# A nanobody interface on the acidic helices of a DUF3158 protein

A surface crowded with carboxylates poses a chemical problem: each is well solvated, and a binder that covers it must make up for the water it displaces. The site considered here, on a DUF3158 domain-containing protein from Pasteurellaceae, is such a surface. Two helical stretches present glutamates and aspartates among scattered nonpolar and basic side chains, with a loop alongside.

Target sequence: MESELILDNMYRDLAIHTPLNIVFKQFFSELKSVDECEQLQLSLYQVREHLIQQHQAIVDKLKSHDVTKALGFRLIQDKASSSGGHFLRWRTTLGLKKQPKGGLIWKALIDDSNISIAAKKRVTQMEKERLVLNMQMSVLNSMLKQLSEVIEKQIDIEQEYNRQTVN

Starting nanobody (VHH): EVQLLESGGGEVQPGGSLRLSCAASGFTFSRYSMHWYRQAPGKQREWVSTITSGGGTAYASSVKGRFTISRDNAKNTLYLQMSSLRAEDTAVYYCAKWGRLRGTSTYGDYWGQGTLVTVKP

All structures and binding outcomes here are computational estimates, and none has been measured. Residues are numbered sequentially along each chain, not by an antibody scheme.

In the starting model, the binder's CDR1 and CDR3 face the target helix bearing E152 and D156. CDR2 and framework W47 face the helix bearing target E38 and Y45, while framework E46 pairs with K79 in the target loop. Each variant is made from, and compared with, the best design so far, called the working design.

## CDR1, CDR3 and the E152 helix

Variant 1 combines Y32->R in CDR1 with L101->P in CDR3, and predicted binding rises. The tyrosine lies against target E152 and I155 and hydrogen-bonds to D156. Arginine keeps the I155 contact, forms salt bridges with E152 and D156, and hydrogen-bonds to Q159 and the E152 backbone. Neither residue at binder position 101 makes steady contact. Elsewhere, binder R100 gains a salt bridge to D156, while binder S33 loses its hydrogen bond to E38 and K97 its salt bridge to E152. A guanidinium group between carboxylates a helical turn apart is a plausible benefit, although this variant does not separate the mutations. Both are carried forward.

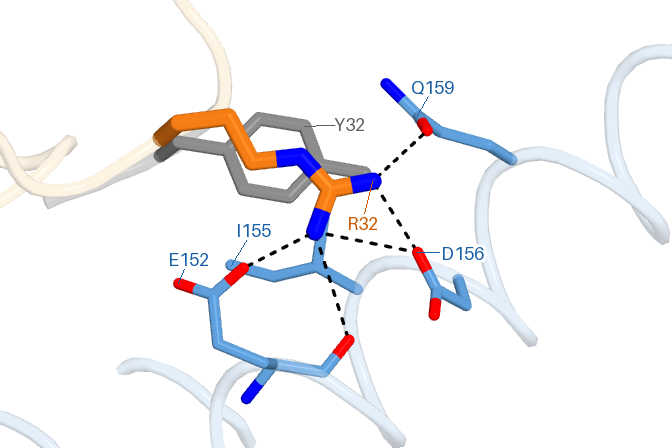
Y32->R, with the old side chain in gray, the new one in orange, and target E152, I155, D156 and Q159 in blue. Here and below, any dashes link polar atoms that lie close in one sampled model; a bond that most other predictions lack is treated as absent in the text.

Against the working design, R31->L in CDR1 with W98->T in CDR3 (variant 2) is predicted to give a better binder. Position 31 trades a salt bridge with target E158 for leucine contacts with I155 and Q159. At position 98, threonine rests against target E152 as tryptophan does and adds a hydrogen bond to S148, while binder Y107 gains contact with E149. Covering the nonpolar I155 may help, as may placing a small hydroxyl-bearing residue on a polar patch, but their shares are unknown. Both mutations are kept.

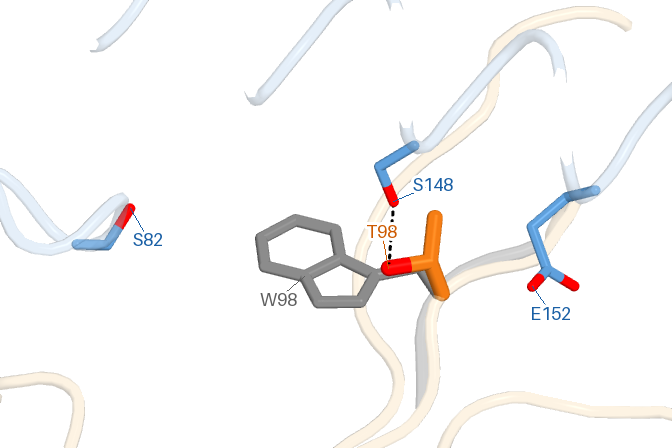
W98->T, shown with target S82, S148 and E152.

Modelling places P101->L (variant 3), which restores the original CDR3 leucine, above the working design. Neither residue touches the target steadily, so the contacts do not explain the gain; proline may restrict the loop unfavorably. The result suggests that variant 1 owes its advantage to R32. The reversion is kept, leaving a working design with R31->L, Y32->R and W98->T.

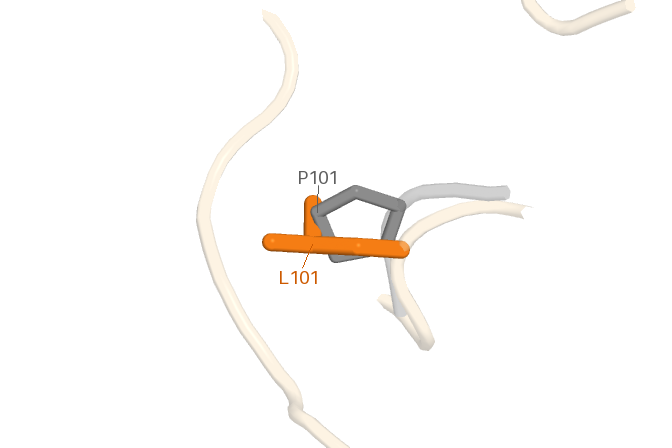
P101->L, with no target residue near enough to be drawn.

## CDR2 and CDR3 across the two helices

Variant 4 carries S53->Y in CDR2, and the computed verdict is detrimental. Serine hydrogen-bonds to target E38 through both backbone and side chain. Tyrosine keeps the backbone bond, lies against V34, E38 and I155, and hydrogen-bonds to Q159, while binder T52 and G54 gain bonds to E38. These added contacts do not account for the decline, though fitting a rigid ring between the helices may carry a cost. S53 stays.

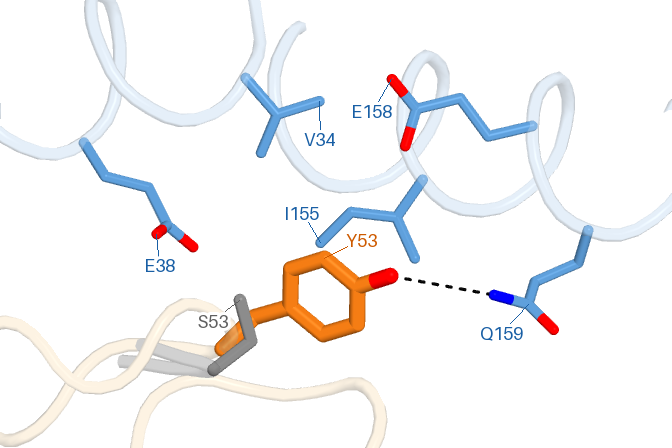
S53->Y, shown with target V34, E38, I155, E158 and Q159.

Between T52->R in CDR2 (variant 5) and the working design, the predicted advantage goes to the working design by a wide margin. Threonine sits against target E38 and L42. With arginine, the binder cannot be placed reliably, so no new contacts can be assigned. The long side chain may not fit where the compact threonine does, despite the nearby carboxylate. The mutation is discarded.

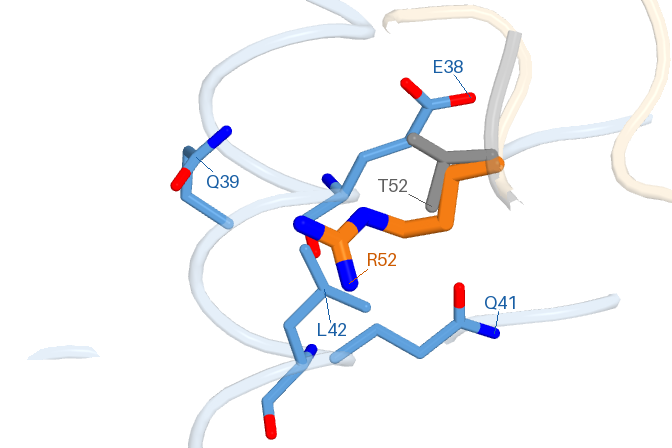
T52->R, with the variant laid onto the earlier design's pose beside target E38, Q39, Q41 and L42.

After T50->S in CDR2 and Y107->N in CDR3 (variant 6), predicted affinity stands far below that of the working design. T50 contacts and hydrogen-bonds to target Y45, whereas serine meets L42. Y107 spans target E149, E152 and K153 and hydrogen-bonds to D156, whereas asparagine only grazes E152. The binder shifts, gaining hydrogen bonds to target D35 and E38, but its R32 loses the D156 salt bridge and the bonds to Q159 and the E152 backbone. Shrinking side chains on both helices probably removes support for the original orientation, although neither mutation can be blamed alone. Neither is kept.

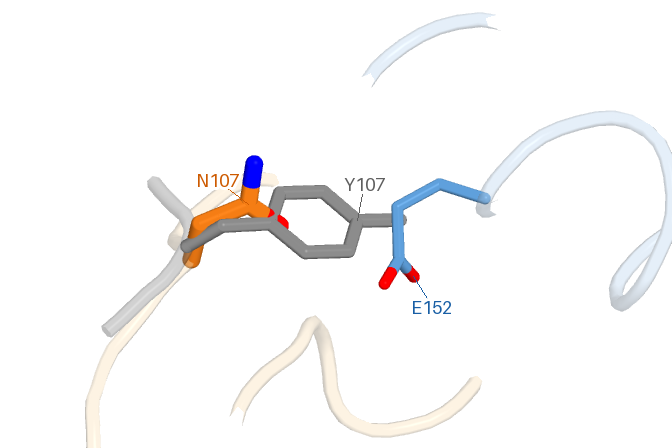
Y107->N near target E152, with the old binder laid onto the new pose.

With S53->R (variant 7), modelled binding holds about steady. The serine's hydrogen bonds to target E38 give way to salt bridges with D35 and E158 and a contact with V34, and binder L31 loses touch with I155. Gains and losses appear to cancel, so new salt bridges need not improve a design even on an acidic surface. The working design is unchanged.

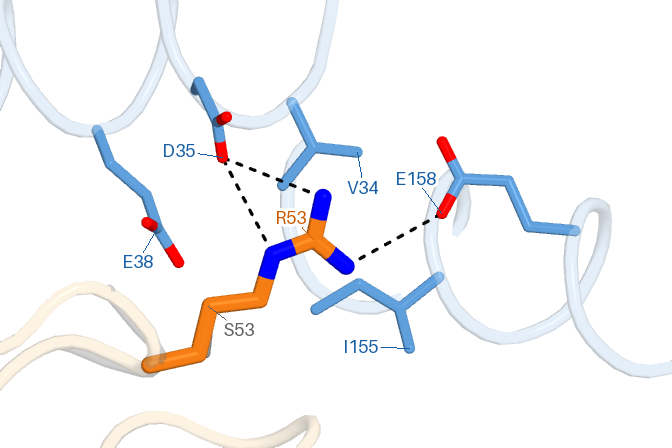
S53->R, shown with target V34, D35, E38, I155 and E158.

Relative to the working design, A58->Y in CDR2 with T98->R in CDR3 (variant 8) is predicted to give a much poorer binder. A58 lies against target Y45, and T98 engages S148 and E152. The variant docks differently, with Y58 touching L42 and hydrogen-bonding to Q39, and R98 lying against Y45 on the other helix from its former partners. Either enlargement could be incompatible with the original fit, and both are dropped.

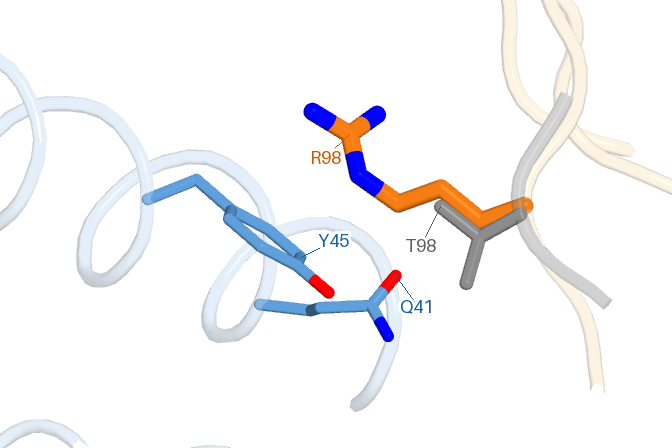
T98->R near target Q41 and Y45, with the old binder laid onto the new pose.

The calculation puts T52->F with T98->Y (variant 9) far below the working design. Phenylalanine retains the threonine's contacts with target E38 and L42 and adds Q39. Tyrosine at 98 meets Y45 and S148, giving up the S148 hydrogen bond and the E152 contact. The binding orientation again differs. Together with variants 5 and 8, this suggests limited room at positions 52 and 98, although 98 is never changed alone. Both threonines stay.

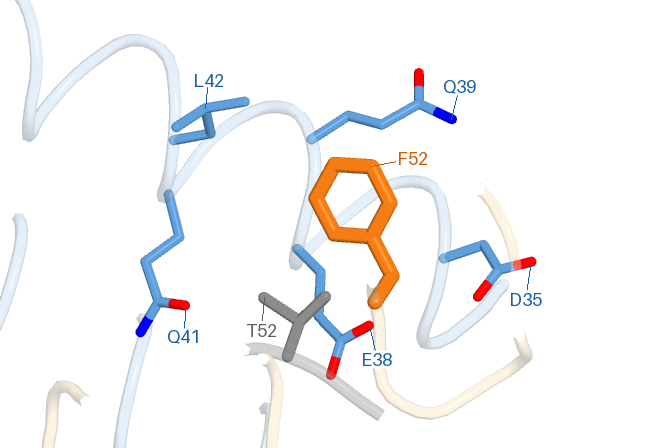
T52->F, shown with target D35, E38, Q39, Q41 and L42.

## The rim of the interface

For Y59->M in CDR2 (variant 10), the predicted effect is inconsequential. Tyrosine and methionine alike only brush target E49, so there is presumably little interaction to lose or gain. Y59 is retained.

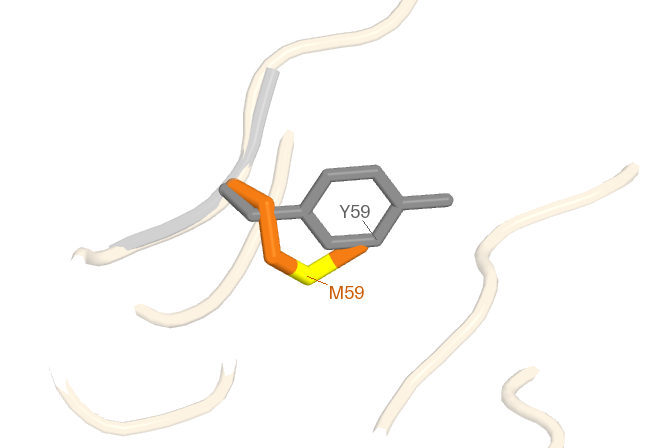
Y59->M, with no target residue close enough to appear.

Comparing R100->Y in CDR3 (variant 11) with the working design gives the computed advantage to the working design. In that design, R100 makes only marginal contact with target D156, and tyrosine lies against K153 instead. The loss may reflect longer-range attraction between arginine and the acidic helix, which would not require a persistent salt bridge. R100 stays.

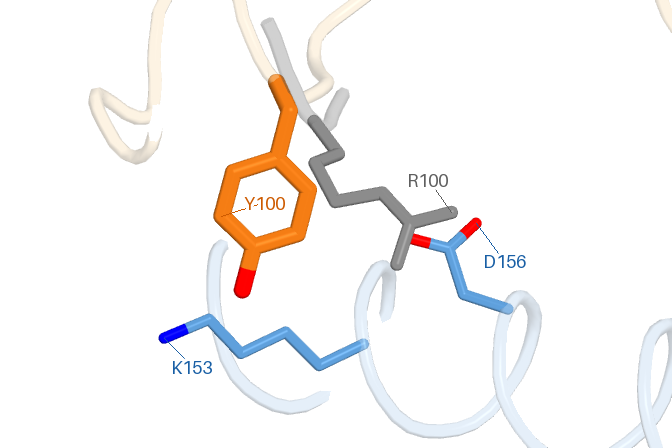
R100->Y, shown with target K153 and D156.

Expected affinity after T57->A in CDR2 (variant 12) is roughly level with that of the working design. Either residue just skims target L42, suggesting that the threonine's hydroxyl and methyl groups contribute little. The mutation is not adopted.

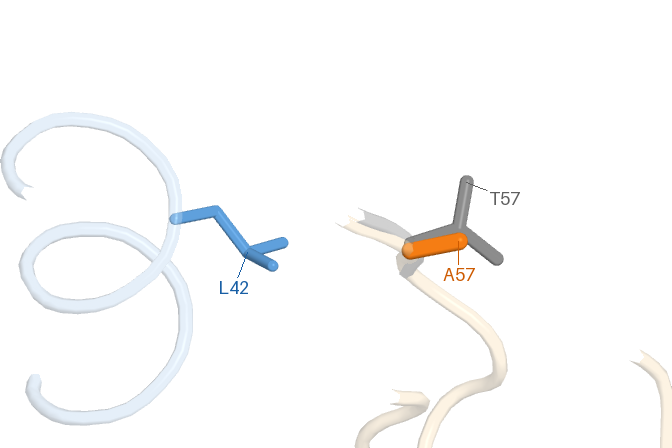
T57->A, shown with target L42.

## The CDR1 and CDR2 loops

Variant 13 introduces R32->K in CDR1, and predicted binding drops sharply. Arginine engages target E152, I155, D156 and Q159, whereas the lysine variant yields no trustworthy arrangement on the target. Since the charge is conserved, the likely difference is geometry: a planar guanidinium group can donate hydrogen bonds across a span that lysine's single ammonium group cannot cover. R32 is retained.

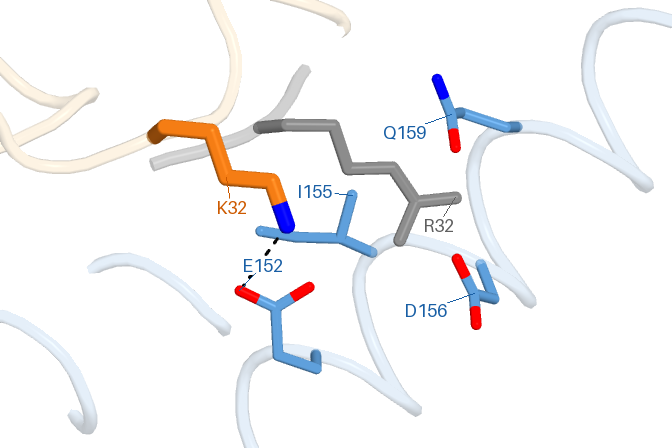
R32->K, shown with target E152, I155, D156 and Q159.

Set against the working design, L31->Q with R32->I (variant 14) is expected to make a far poorer binder. The leucine lying against target I155 and Q159 becomes polar, and the arginine bridging E152 and D156 becomes short and nonpolar. The resulting complex is too uncertain for its contacts to be read. Given variant 13, losing arginine could be enough to explain the outcome, and the effect of glutamine remains unresolved. Both mutations are discarded.

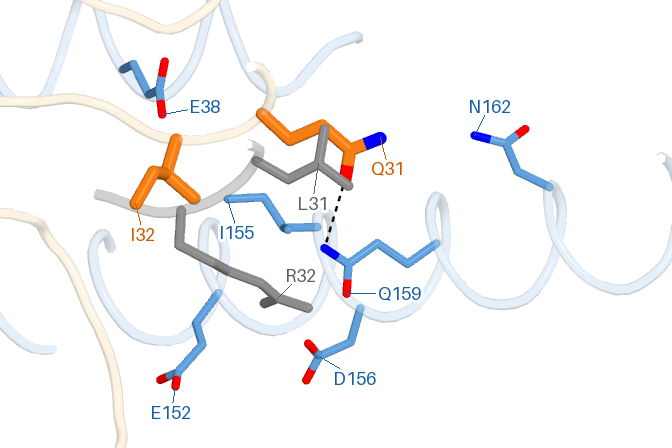
R32->I and L31->Q, shown with target E38, E152, I155, D156, Q159 and N162.

Modelling ranks T28->H in CDR1 with G56->Y in CDR2 (variant 15) far beneath the working design. Histidine still touches target Q159 but lacks the threonine's hydrogen bond to it. Glycine scarcely reaches L42, whereas tyrosine lies against Q39 and L42 in a differently oriented complex. The lost bond, the added bulk or the loss of glycine's backbone freedom could each contribute. Neither mutation is kept.

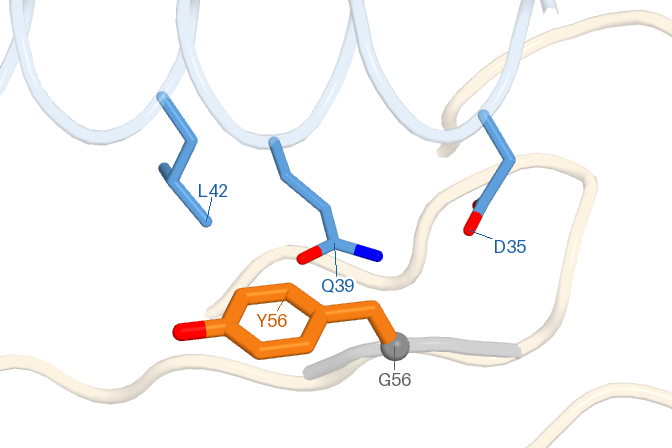
G56->Y near target D35, Q39 and L42, with the old binder laid onto the new pose.

Variant 16 pairs S53->M with Y59->R in CDR2, and the computed verdict is essentially neutral. Methionine keeps the backbone hydrogen bond to target E38, loses the side-chain one and touches V34. Arginine at 59, like tyrosine, hardly meets E49. Binder T52 and G54 gain hydrogen bonds to E38 and binder E46 settles against K79, while L31 loses contact with I155. The tolerance of methionine and arginine at 53, but not tyrosine, suggests that flexibility matters more there than length. The working design stands.

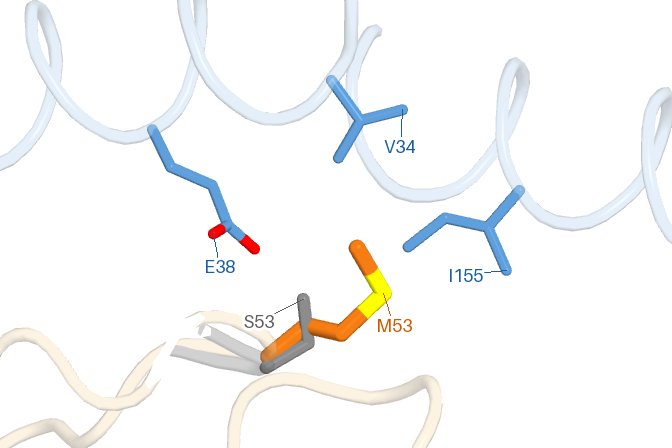
S53->M, shown with target V34, E38 and I155.

## The interface as a whole

The best design overall is variant 3, which differs from the start by R31->L, Y32->R and W98->T. It is predicted to bind far better than the starting nanobody, and its interface is modelled with confidence.

Final sequence: EVQLLESGGGEVQPGGSLRLSCAASGFTFSLRSMHWYRQAPGKQREWVSTITSGGGTAYASSVKGRFTISRDNAKNTLYLQMSSLRAEDTAVYYCAKTGRLRGTSTYGDYWGQGTLVTVKP

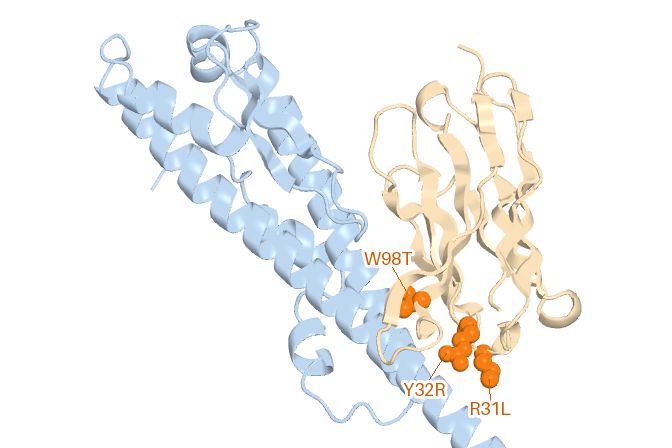
The final complex, with the target in pale blue, the binder in pale orange and the side chains that differ from the start as orange spheres.

On the E152 helix, the predictions favor arginine at binder position 32, where it joins target E152, D156 and Q159 and lysine is no substitute. Around it, the best design has a nonpolar L31 against target I155 and a small, hydrogen-bonding T98 at S148, which are supported as a pair. An aromatic Y107 along the helix, a T28 hydroxyl for target Q159 and a positive R100 at the rim complete this side.

On the other helix, the predictions favor keeping the binder's compact T50, T52 and A58 against target E38, L42 and Y45. Framework W47, S61, E46 and Q44 extend the interface along that helix and onto the loop, but are untested. Binder positions 57 and 59 tolerate the substitutions tried, and 53 accepts serine or a flexible chain.

The changes to avoid are replacing R32, removing the charge at 100, enlarging 52 and placing tyrosine at 53. Paired mutations also caution against bulk at 56, 58 and 98 and against trimming 50 and 107 together. Above all, the predictions favor side chains that preserve the fit across both helices, since every large loss comes with an altered or uncertain binding orientation.